Designing a nanobody against filamin

The target was a filamin from Pancrustacea, possibly a single domain of this actin-crosslinking protein.

Target sequence: MKVYDVTAIKVKNVNNGTVGKPVVFLVETSQAGPGNLEVTVNGGRVPTSAQAQGQHTYAISFTPREAQNHTVELRFNGQDVPGSPFTCKHPFEC

Starting nanobody: QVQLQESGGGLVQAGGSLRLSCAASGSDFSYDLMGWYRQAPGKEREFVATISSDGSTNYADSVKGRFTISRDNAKNTVYLQMNSLKPEDTAVYYCAVQEFSGGRISNGPQYWGQGTQVTVSS

Modelled complex:
């Protein structure tokens, strides 16, 4: 039996994007235990990409196509990460 | 059964070069993140480089400009070209795979190789 702690996940916005430029945020999971992180933007209508920056640090990005709010949902093992969902507002501020 | 097998390590003089290879078997990893990590004696394992399925790369600051990661999905293989080697690059180098699919990311690499020793003499 494996123990996990979704409350140990930390999220930091790296930049505020604009239409046509990526929004990037970092997710740090070293203290969360085993599991899977799931990321969706606007219910999955906005594609996301990810790059590992270490064993337990991920740079996640999406590129807004419209000047509107983008709601980011982060879940770990099906549970909301603290602060999720959060909204990147226009002009983008997460 | 998934296996990751590193090769190409060895002893090299400072300023020299080595090319590491990691052959993966038992699954197709062409859509996953592949990477290299290293562990020096008495230190924690540290990130070196990753390459995503679209070819995007990321490097630790300590190796930028000297190391190049690449992948060959037809061979299910990832490579690390190490140039301008320094004694502080001495470590066991591990290949790793981390599952990634459509915004879903495993917490940490799920598969690790057994490691290959790189020793850089001054």
């Amino acid at each position: 039996m494996k123990v996990y702690d979704v409350t140990a996940i930390k999220v930091k916005n790296v930049n505020n994007g604009t239409v046509g430029k990526p929004v990037v945020f970092l997710v740090e999971t070293s203290q969360a235990g085993p599991g899977n992180l799931e990321v969706t933007v606007n219910g999955g209508r906005v594609p996301t990409s990810a790059q590992a920056q270490g064993q337990h640090t991920y740079a996640i990005s999406f590129t807004p196509r419209e000047a509107q709010n983008h709601t980011v949902e982060l879940r770990f093992n099906g549970q909301d990460v603290p602060g999720s969902p959060f909204t990147c507002k226009h002009p983008f501020e997460c | 059964q998934v296996q990751l097998q590193e090769s190409g390590g060895g002893l090299v003089q400072a300023g020299g070069s080595l090319r590491l290879s990691c052959a993966a078997s038992g699954s197709d990893f062409s859509y996953d993140l592949m990477g290299w990590y290293r562990q020096a004696p008495g230190k924690e394992r540290e990130f070196v480089a990753t390459i995503s399925s679209d070819g995007s790369t990321n490097y630790a600051d300590s190796v930028k400009g000297r190391f190049t990661i690449s992948r060959d999905n037809a061979k299910n293989t990832v490579y690390l070209q190490m140039n301008s080697l320094k004694p502080e690059d001495t470590a066991v180098y591990y290949c790793a795979v981390q599952e990634f699919s459509g915004g879903r990311i495993s917490n940490g690499p799920q598969y690790w190789g057994q490691g290959t020793q790189v020793t850089v003499s001054s």

The site comprised strands and loops around target residues 29–39 and 48–58, together with Phe76. The nanobody met it mainly through CDR3, with help from CDR1 and CDR2. Numbering runs sequentially along each chain and follows no antibody scheme.

All structures and binding outcomes here were computed, not measured. Each trial edited the incumbent, the best design so far, and was compared with it.

Trial 1. Ser52 to Thr (CDR2) was paired with Asn107 to Ile (CDR3). Ser52 had no lasting contact, while Asn107 hydrogen-bonded to target Thr29, Gly33, Gly35 and His56 and lay against Phe76. The predicted effect was negative. No reliable pose emerged, perhaps because isoleucine cannot make side-chain hydrogen bonds.

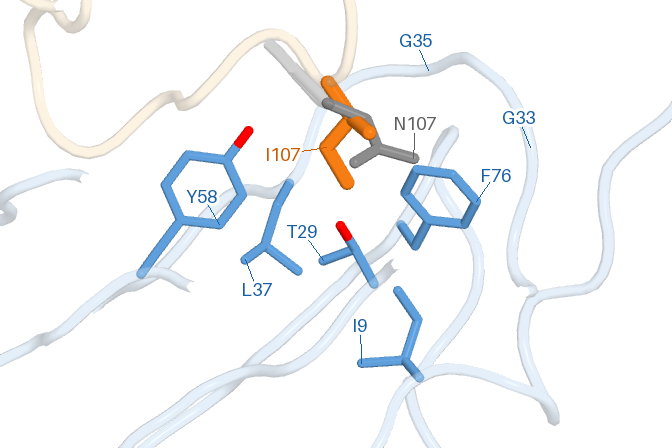
Asn107 to Ile near target Thr29, Gly33 and Phe76, with the old side chain gray, the new one orange and target residues blue. The close-ups each come from a single predicted structure, whose polar contacts are dashed; only those that persist from model to model count as bonds in the text.

Trial 2. The edits were Ser56 to Gly, at a CDR2 residue that grazed target Gln51, and Asn107 to Asp, within that same hydrogen-bond network. Together they were predicted to destabilize the complex greatly. The placement was uncertain, and neither glycine's flexibility nor aspartate's charge could be singled out.

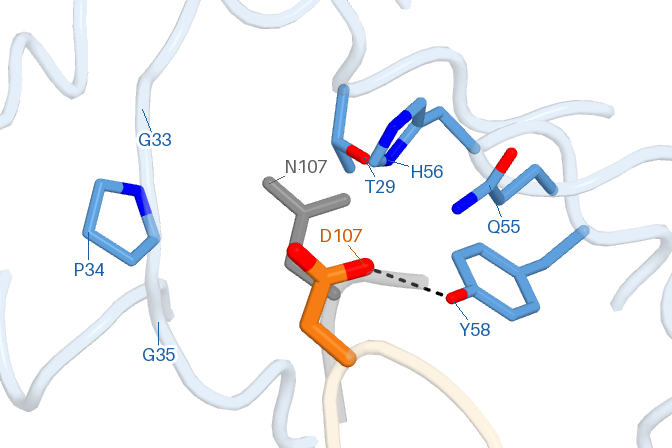
Asn107 to Asp near target Thr29, His56 and Tyr58.

Trial 3. Gly103 to Ser and Ser106 to Leu both altered CDR3. Gly103 had a backbone hydrogen bond with target Val39, and Ser106 brushed target Gly35, Asn36 and Tyr58. The predicted effect was negative, with no dependable structure to show which edit mattered.

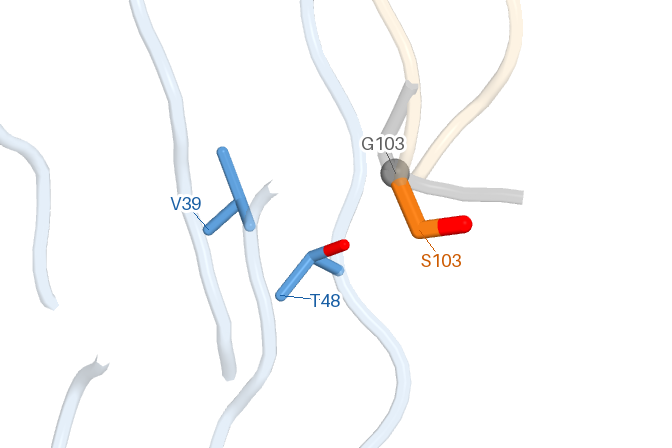
Gly103 to Ser beside target Val39 and Thr48.

Trial 4. Leu33 to Lys (CDR1) came with Asn58 to His (CDR2). Leu33 rested on target Ala52, and Asn58 hydrogen-bonded to that residue's backbone. A strongly negative effect was predicted. The pose was unresolved, but lysine may have been a poor partner for a nonpolar methyl group.

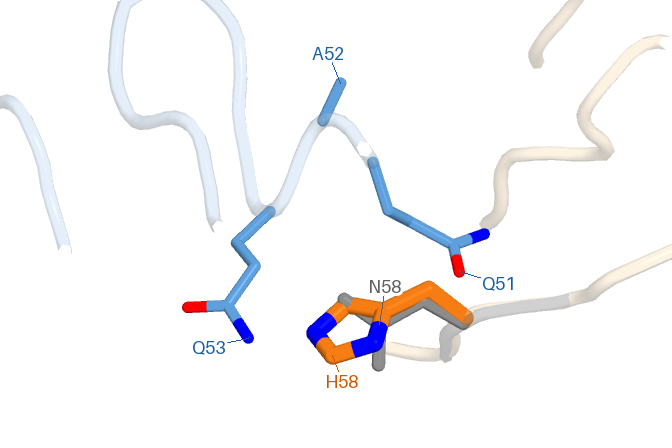
Asn58 to His, laid onto the earlier pose, near target Gln51, Ala52 and Gln53.

Trial 5. Asn58 to Gln lengthened the side chain bonded to target Ala52, and Asn107 to Gly removed the one reaching target Thr29 and His56. The pair was predicted to destabilize the complex severely. No trustworthy pose remained, plausibly because glycine gave up a polar anchor.

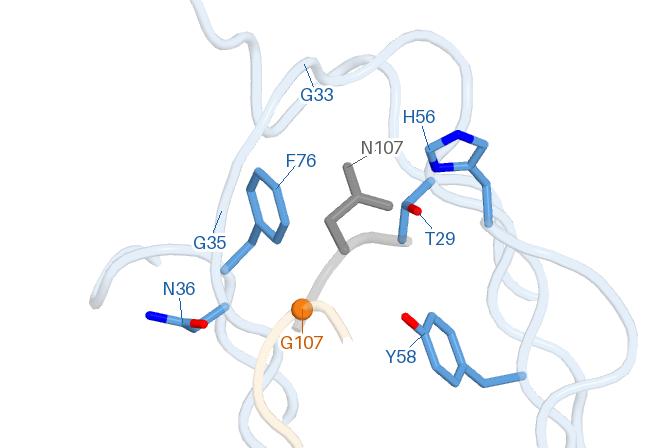
Asn107 to Gly near target Thr29, Gly35 and His56.

Trial 6. Gln98 to Val changed a CDR3 residue that hydrogen-bonded to target Tyr58. On its own, it had a negative predicted effect. The binder could not be placed with confidence, probably because the short, nonpolar valine could not supply that bond.

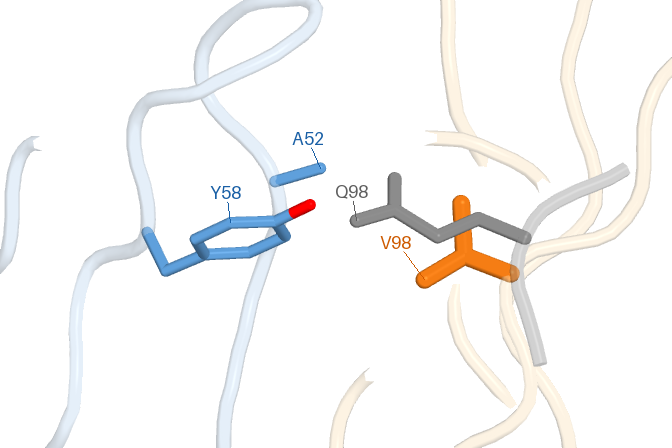
Gln98 to Val near target Ala52 and Tyr58.

Trial 7. Thr50 to Leu, at a CDR2 position without steady contact, accompanied Gly103 to Pro, opposite target Val39. The predicted effect was about neutral, and the incumbent stayed. Leu50 skimmed target Ala52, Gly54 and Gln55, while binder Asp54 and Asn58 gained hydrogen bonds to target Gln51 and the Gln53 backbone, respectively. Pro103 kept the Val39 bond, presumably through its carbonyl, since proline lacks an amide hydrogen.

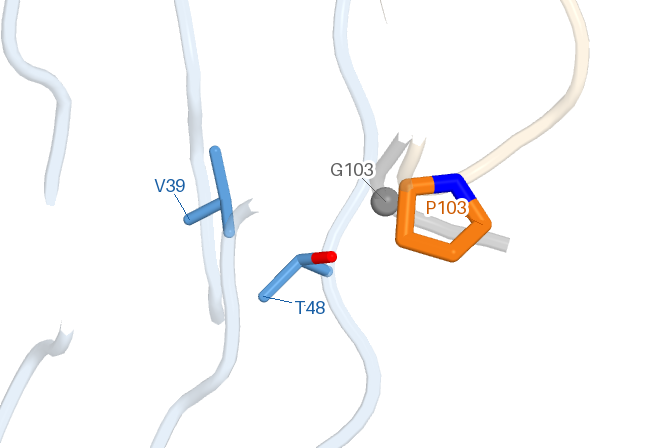
Gly103 to Pro beside target Val39 and Thr48.

Trial 8. Phe29 to Leu altered a CDR1 residue with no regular target contact, and Gln98 to Arg replaced a partner of target Tyr58. The predicted effect was large and negative. The pose was unreliable, though this and trial 6 suggested that glutamine's length and neutral amide suited the position.

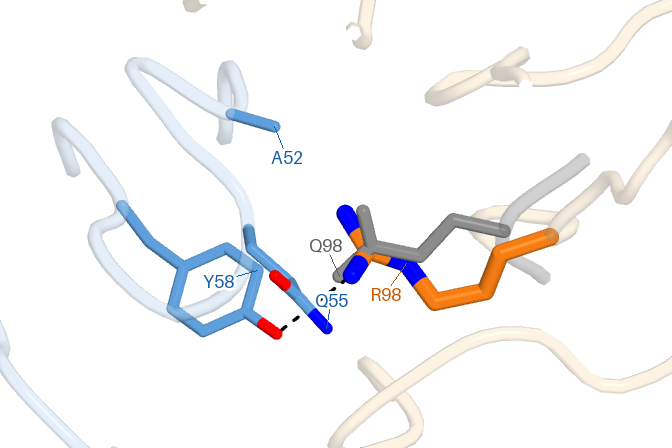
Gln98 to Arg near target Ala52, Gln55 and Tyr58.

Trial 9. Leu33 to Tyr enlarged the side chain on target Ala52, and Gly103 to Ala added a methyl group opposite target Val39. These edits were predicted to destabilize the complex. No clear pose explained why, and the tolerance of Pro103 argued against a strict need for glycine.

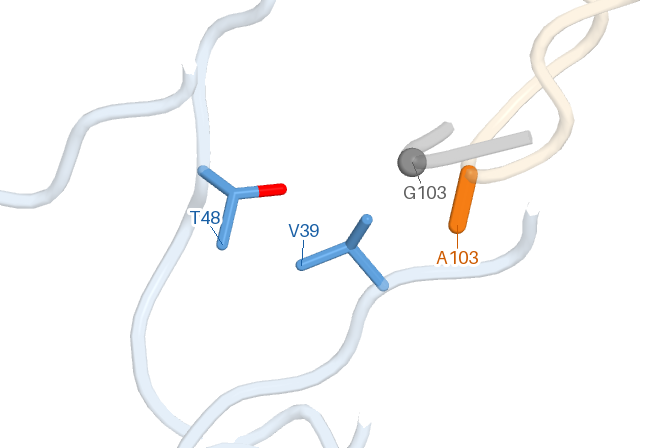
Gly103 to Ala beside target Val39 and Thr48.

Trial 10. Asp54 to Gly (CDR2) was combined with Phe100 to Val (CDR3). Asp54 had no persistent contact, and Phe100 leaned on target Ala50. The pair was predicted to stabilize the complex and became the incumbent. Binder Gly54 still had no steady partner, whereas Val100 nestled against target Ala50, Gln51 and Tyr58. The compact side chain may have fitted more closely, although neither edit was tested alone.

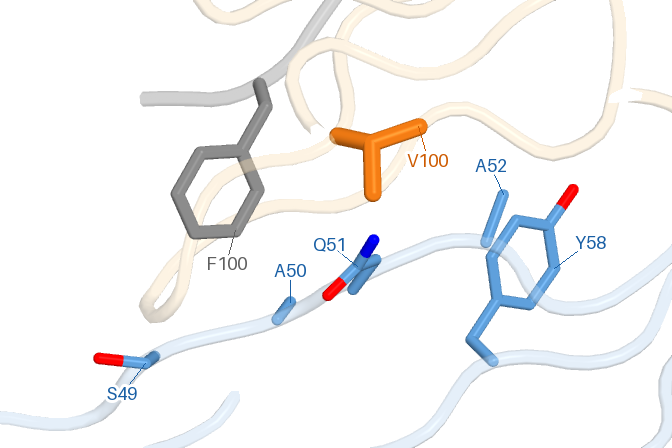
Phe100 to Val near target Ala50, Gln51 and Tyr58.

Trial 11. Ile105 to Phe joined Asn107 to Asp in CDR3. Ile105 had a backbone bond with target Leu37 and contacted Leu37, Ala50, Tyr58 and Ile60, while Asn107 held its polar network. The predicted effect was positive, and both edits were kept. Phe105 retained those contacts except Ile60. Asp107 hydrogen-bonded to target Thr29, His56 and Tyr58 and kept the Gly35 backbone bond, but lost Gly33 and Phe76. Binder Leu33 also reached target Gly54, and Ser106 bonded to target Asn36. A carboxylate seemed suited to these hydrogen-bond donors, but trial 2 suggested that its value depended on accompanying edits.

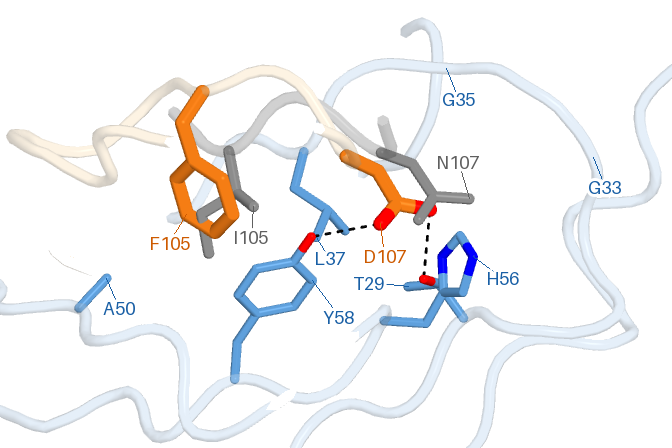
Asn107 to Asp and Ile105 to Phe near target Thr29, Leu37, His56 and Tyr58.

Trial 12. Ser106 to Trp replaced a small residue hydrogen-bonded to target Asn36. This single edit was predicted to stabilize the complex and was carried forward. Trp106 covered target Pro34, Gly35 and Asn36, its backbone bonded to Asn36, and binder Arg104 gained contact with that residue too. The broad ring probably buried surface that serine had left open.

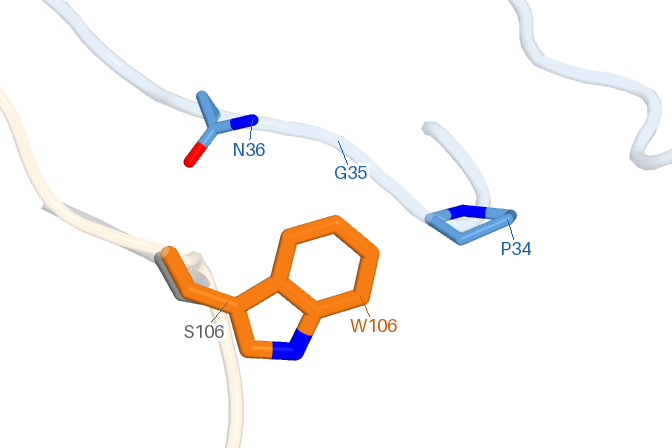
Ser106 to Trp beside target Pro34, Gly35 and Asn36.

Trial 13. Gly102 to Phe and Asp107 to Thr both changed CDR3. The Gly102 backbone hydrogen-bonded to target Thr48, and Asp107 engaged target Thr29, Gly35, His56 and Tyr58. The predicted effect was sharply negative. No credible pose was found; crowding at 102 or loss of the carboxylate could have been responsible.

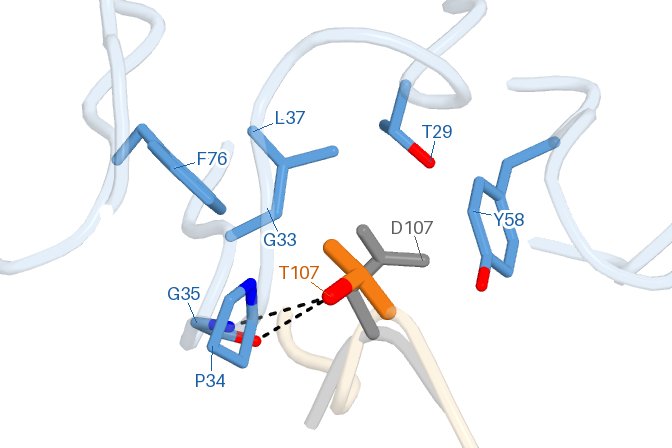
Asp107 to Thr near target Thr29, Gly35 and Tyr58.

Trial 14. Gly102 to Lys added a long, charged side chain beside target Thr48. Alone, it was predicted to destabilize the complex greatly, leaving the pose uncertain. With trial 13, this suggested that the loop needed glycine's small size or backbone freedom there.

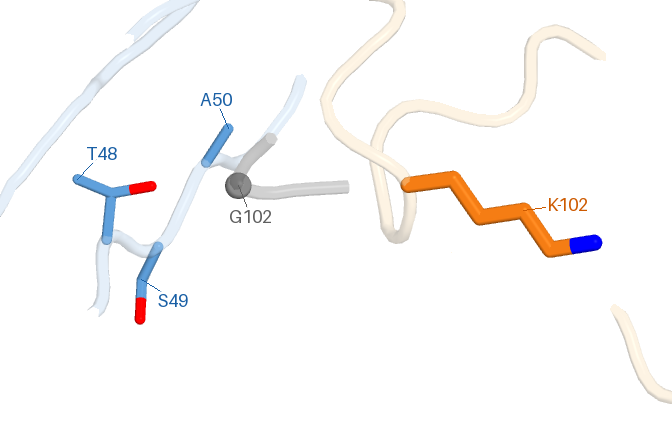
Gly102 to Lys, laid onto the earlier pose, near target Thr48, Ser49 and Ala50.

Trial 15. Arg104 to Gly removed a CDR3 side chain lying along target Asn36 and Glu38, and Phe105 to Tyr added a hydroxyl to the ring against target Leu37 and Tyr58. A large negative effect was predicted. Without a settled pose, lost arginine contacts and a buried hydroxyl were both possible causes.

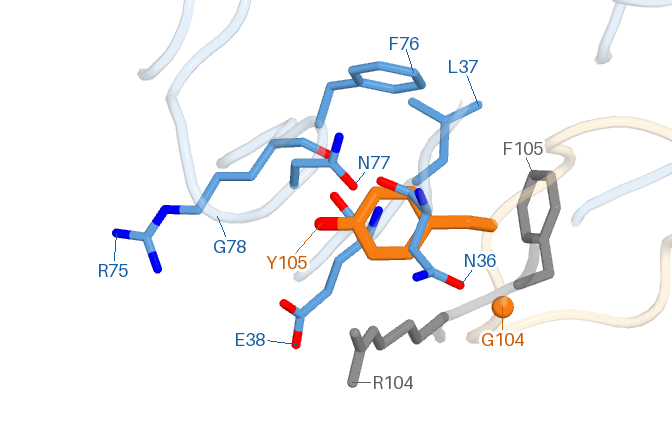
Phe105 to Tyr and Arg104 to Gly, laid onto the earlier pose, near target Asn36, Leu37, Glu38 and Phe76.

Trial 16. Val100 to Ala trimmed a side chain touching target Ala50, Gln51, Ala52 and Tyr58, and Phe105 to Tyr again altered the ring on target Leu37. The predicted effect was strongly negative, and the binder's position was unclear. Tyrosine's polarity came under further suspicion, but alanine may also have left a gap.

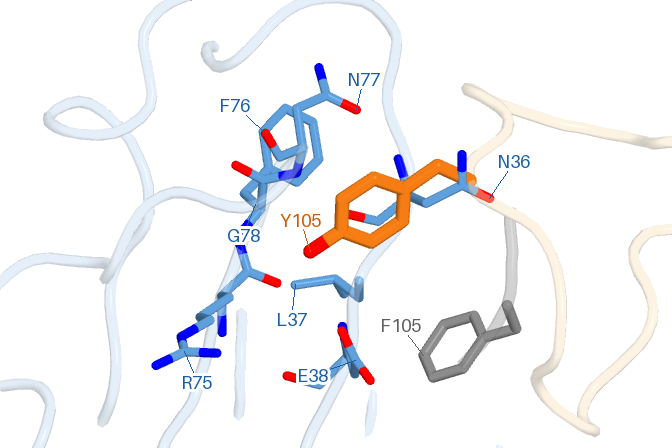
Phe105 to Tyr, laid onto the earlier pose, near target Leu37 and Phe76.

Trial 17. Leu33 to Asn replaced the contact with target Ala52 and Gly54, and Arg104 to Ser the contact with target Asn36 and Glu38. The pair was predicted to destabilize the complex severely. Asn33 reached only Ala52, Ser104 merely hydrogen-bonded to Asn36, and the bond to target Thr48 shifted from binder Gly102 to Gly103. Reduced packing and the loss of positive charge beside Glu38 were likely contributors.

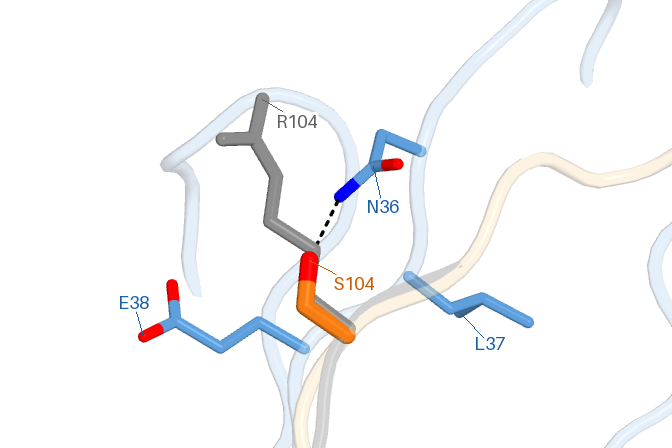
Arg104 to Ser beside target Asn36, Leu37 and Glu38.

Trial 18. Asp32 to Phe (CDR1) and Thr50 to Tyr (CDR2) enlarged residues that lightly touched the target, the first at Ala52 and the second at Gly54 and Gln55. The predicted effect was heavily negative. Phe32 found no steady partner. Tyr50 bonded to the target Gln53 backbone and pressed on target Gly54, which binder Leu33 no longer reached. That displacement may have mattered, but the contacts did not explain so large a loss.

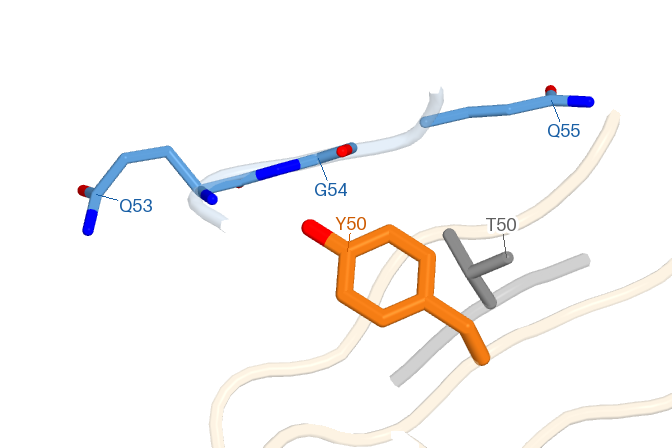
Thr50 to Tyr near target Gln53, Gly54 and Gln55.

The best design came from trial 12 and carried Asp54 to Gly, Phe100 to Val, Ile105 to Phe, Ser106 to Trp and Asn107 to Asp. It was predicted to form a far more stable complex than the start, with a confidently modelled interface.

Final nanobody: QVQLQESGGGLVQAGGSLRLSCAASGSDFSYDLMGWYRQAPGKEREFVATISSGGSTNYADSVKGRFTISRDNAKNTVYLQMNSLKPEDTAVYYCAVQEVSGGRFWDGPQYWGQGTQVTVSS

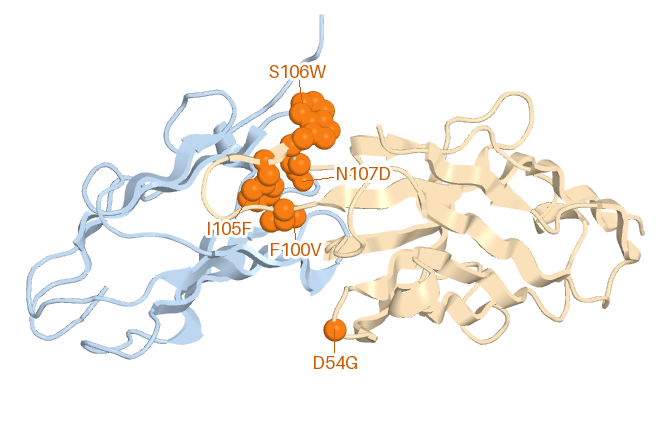
The whole final complex, with the target pale blue, the binder pale orange and side chains that differ from the start as orange spheres.

The predictions favored a CDR3 that paired like an extra strand, with binder positions 103, 105 and 107 making backbone bonds to target Val39, Leu37 and Gly35. Single edits supported glutamine at 98 for target Tyr58, glycine at 102 beside Thr48, and tryptophan at 106 over Pro34 to Asn36.

Combined edits pointed less firmly to compact valine at 100, long cationic arginine at 104, nonpolar phenylalanine at 105, and aspartate at 107 in this setting. Around CDR3, binder Leu33 covered target Ala52 and Gly54, binder Asn58 bonded to the target Gln53 backbone, and framework Tyr37 and Phe47 met target Gln55.

The predictions disfavored replacing Gln98 or putting large side chains at 102. With less certainty, they also weighed against replacing Leu33, shortening Arg104, adding a hydroxyl at 105, giving up the amide or carboxylate at 107, and placing aromatic rings at both 32 and 50.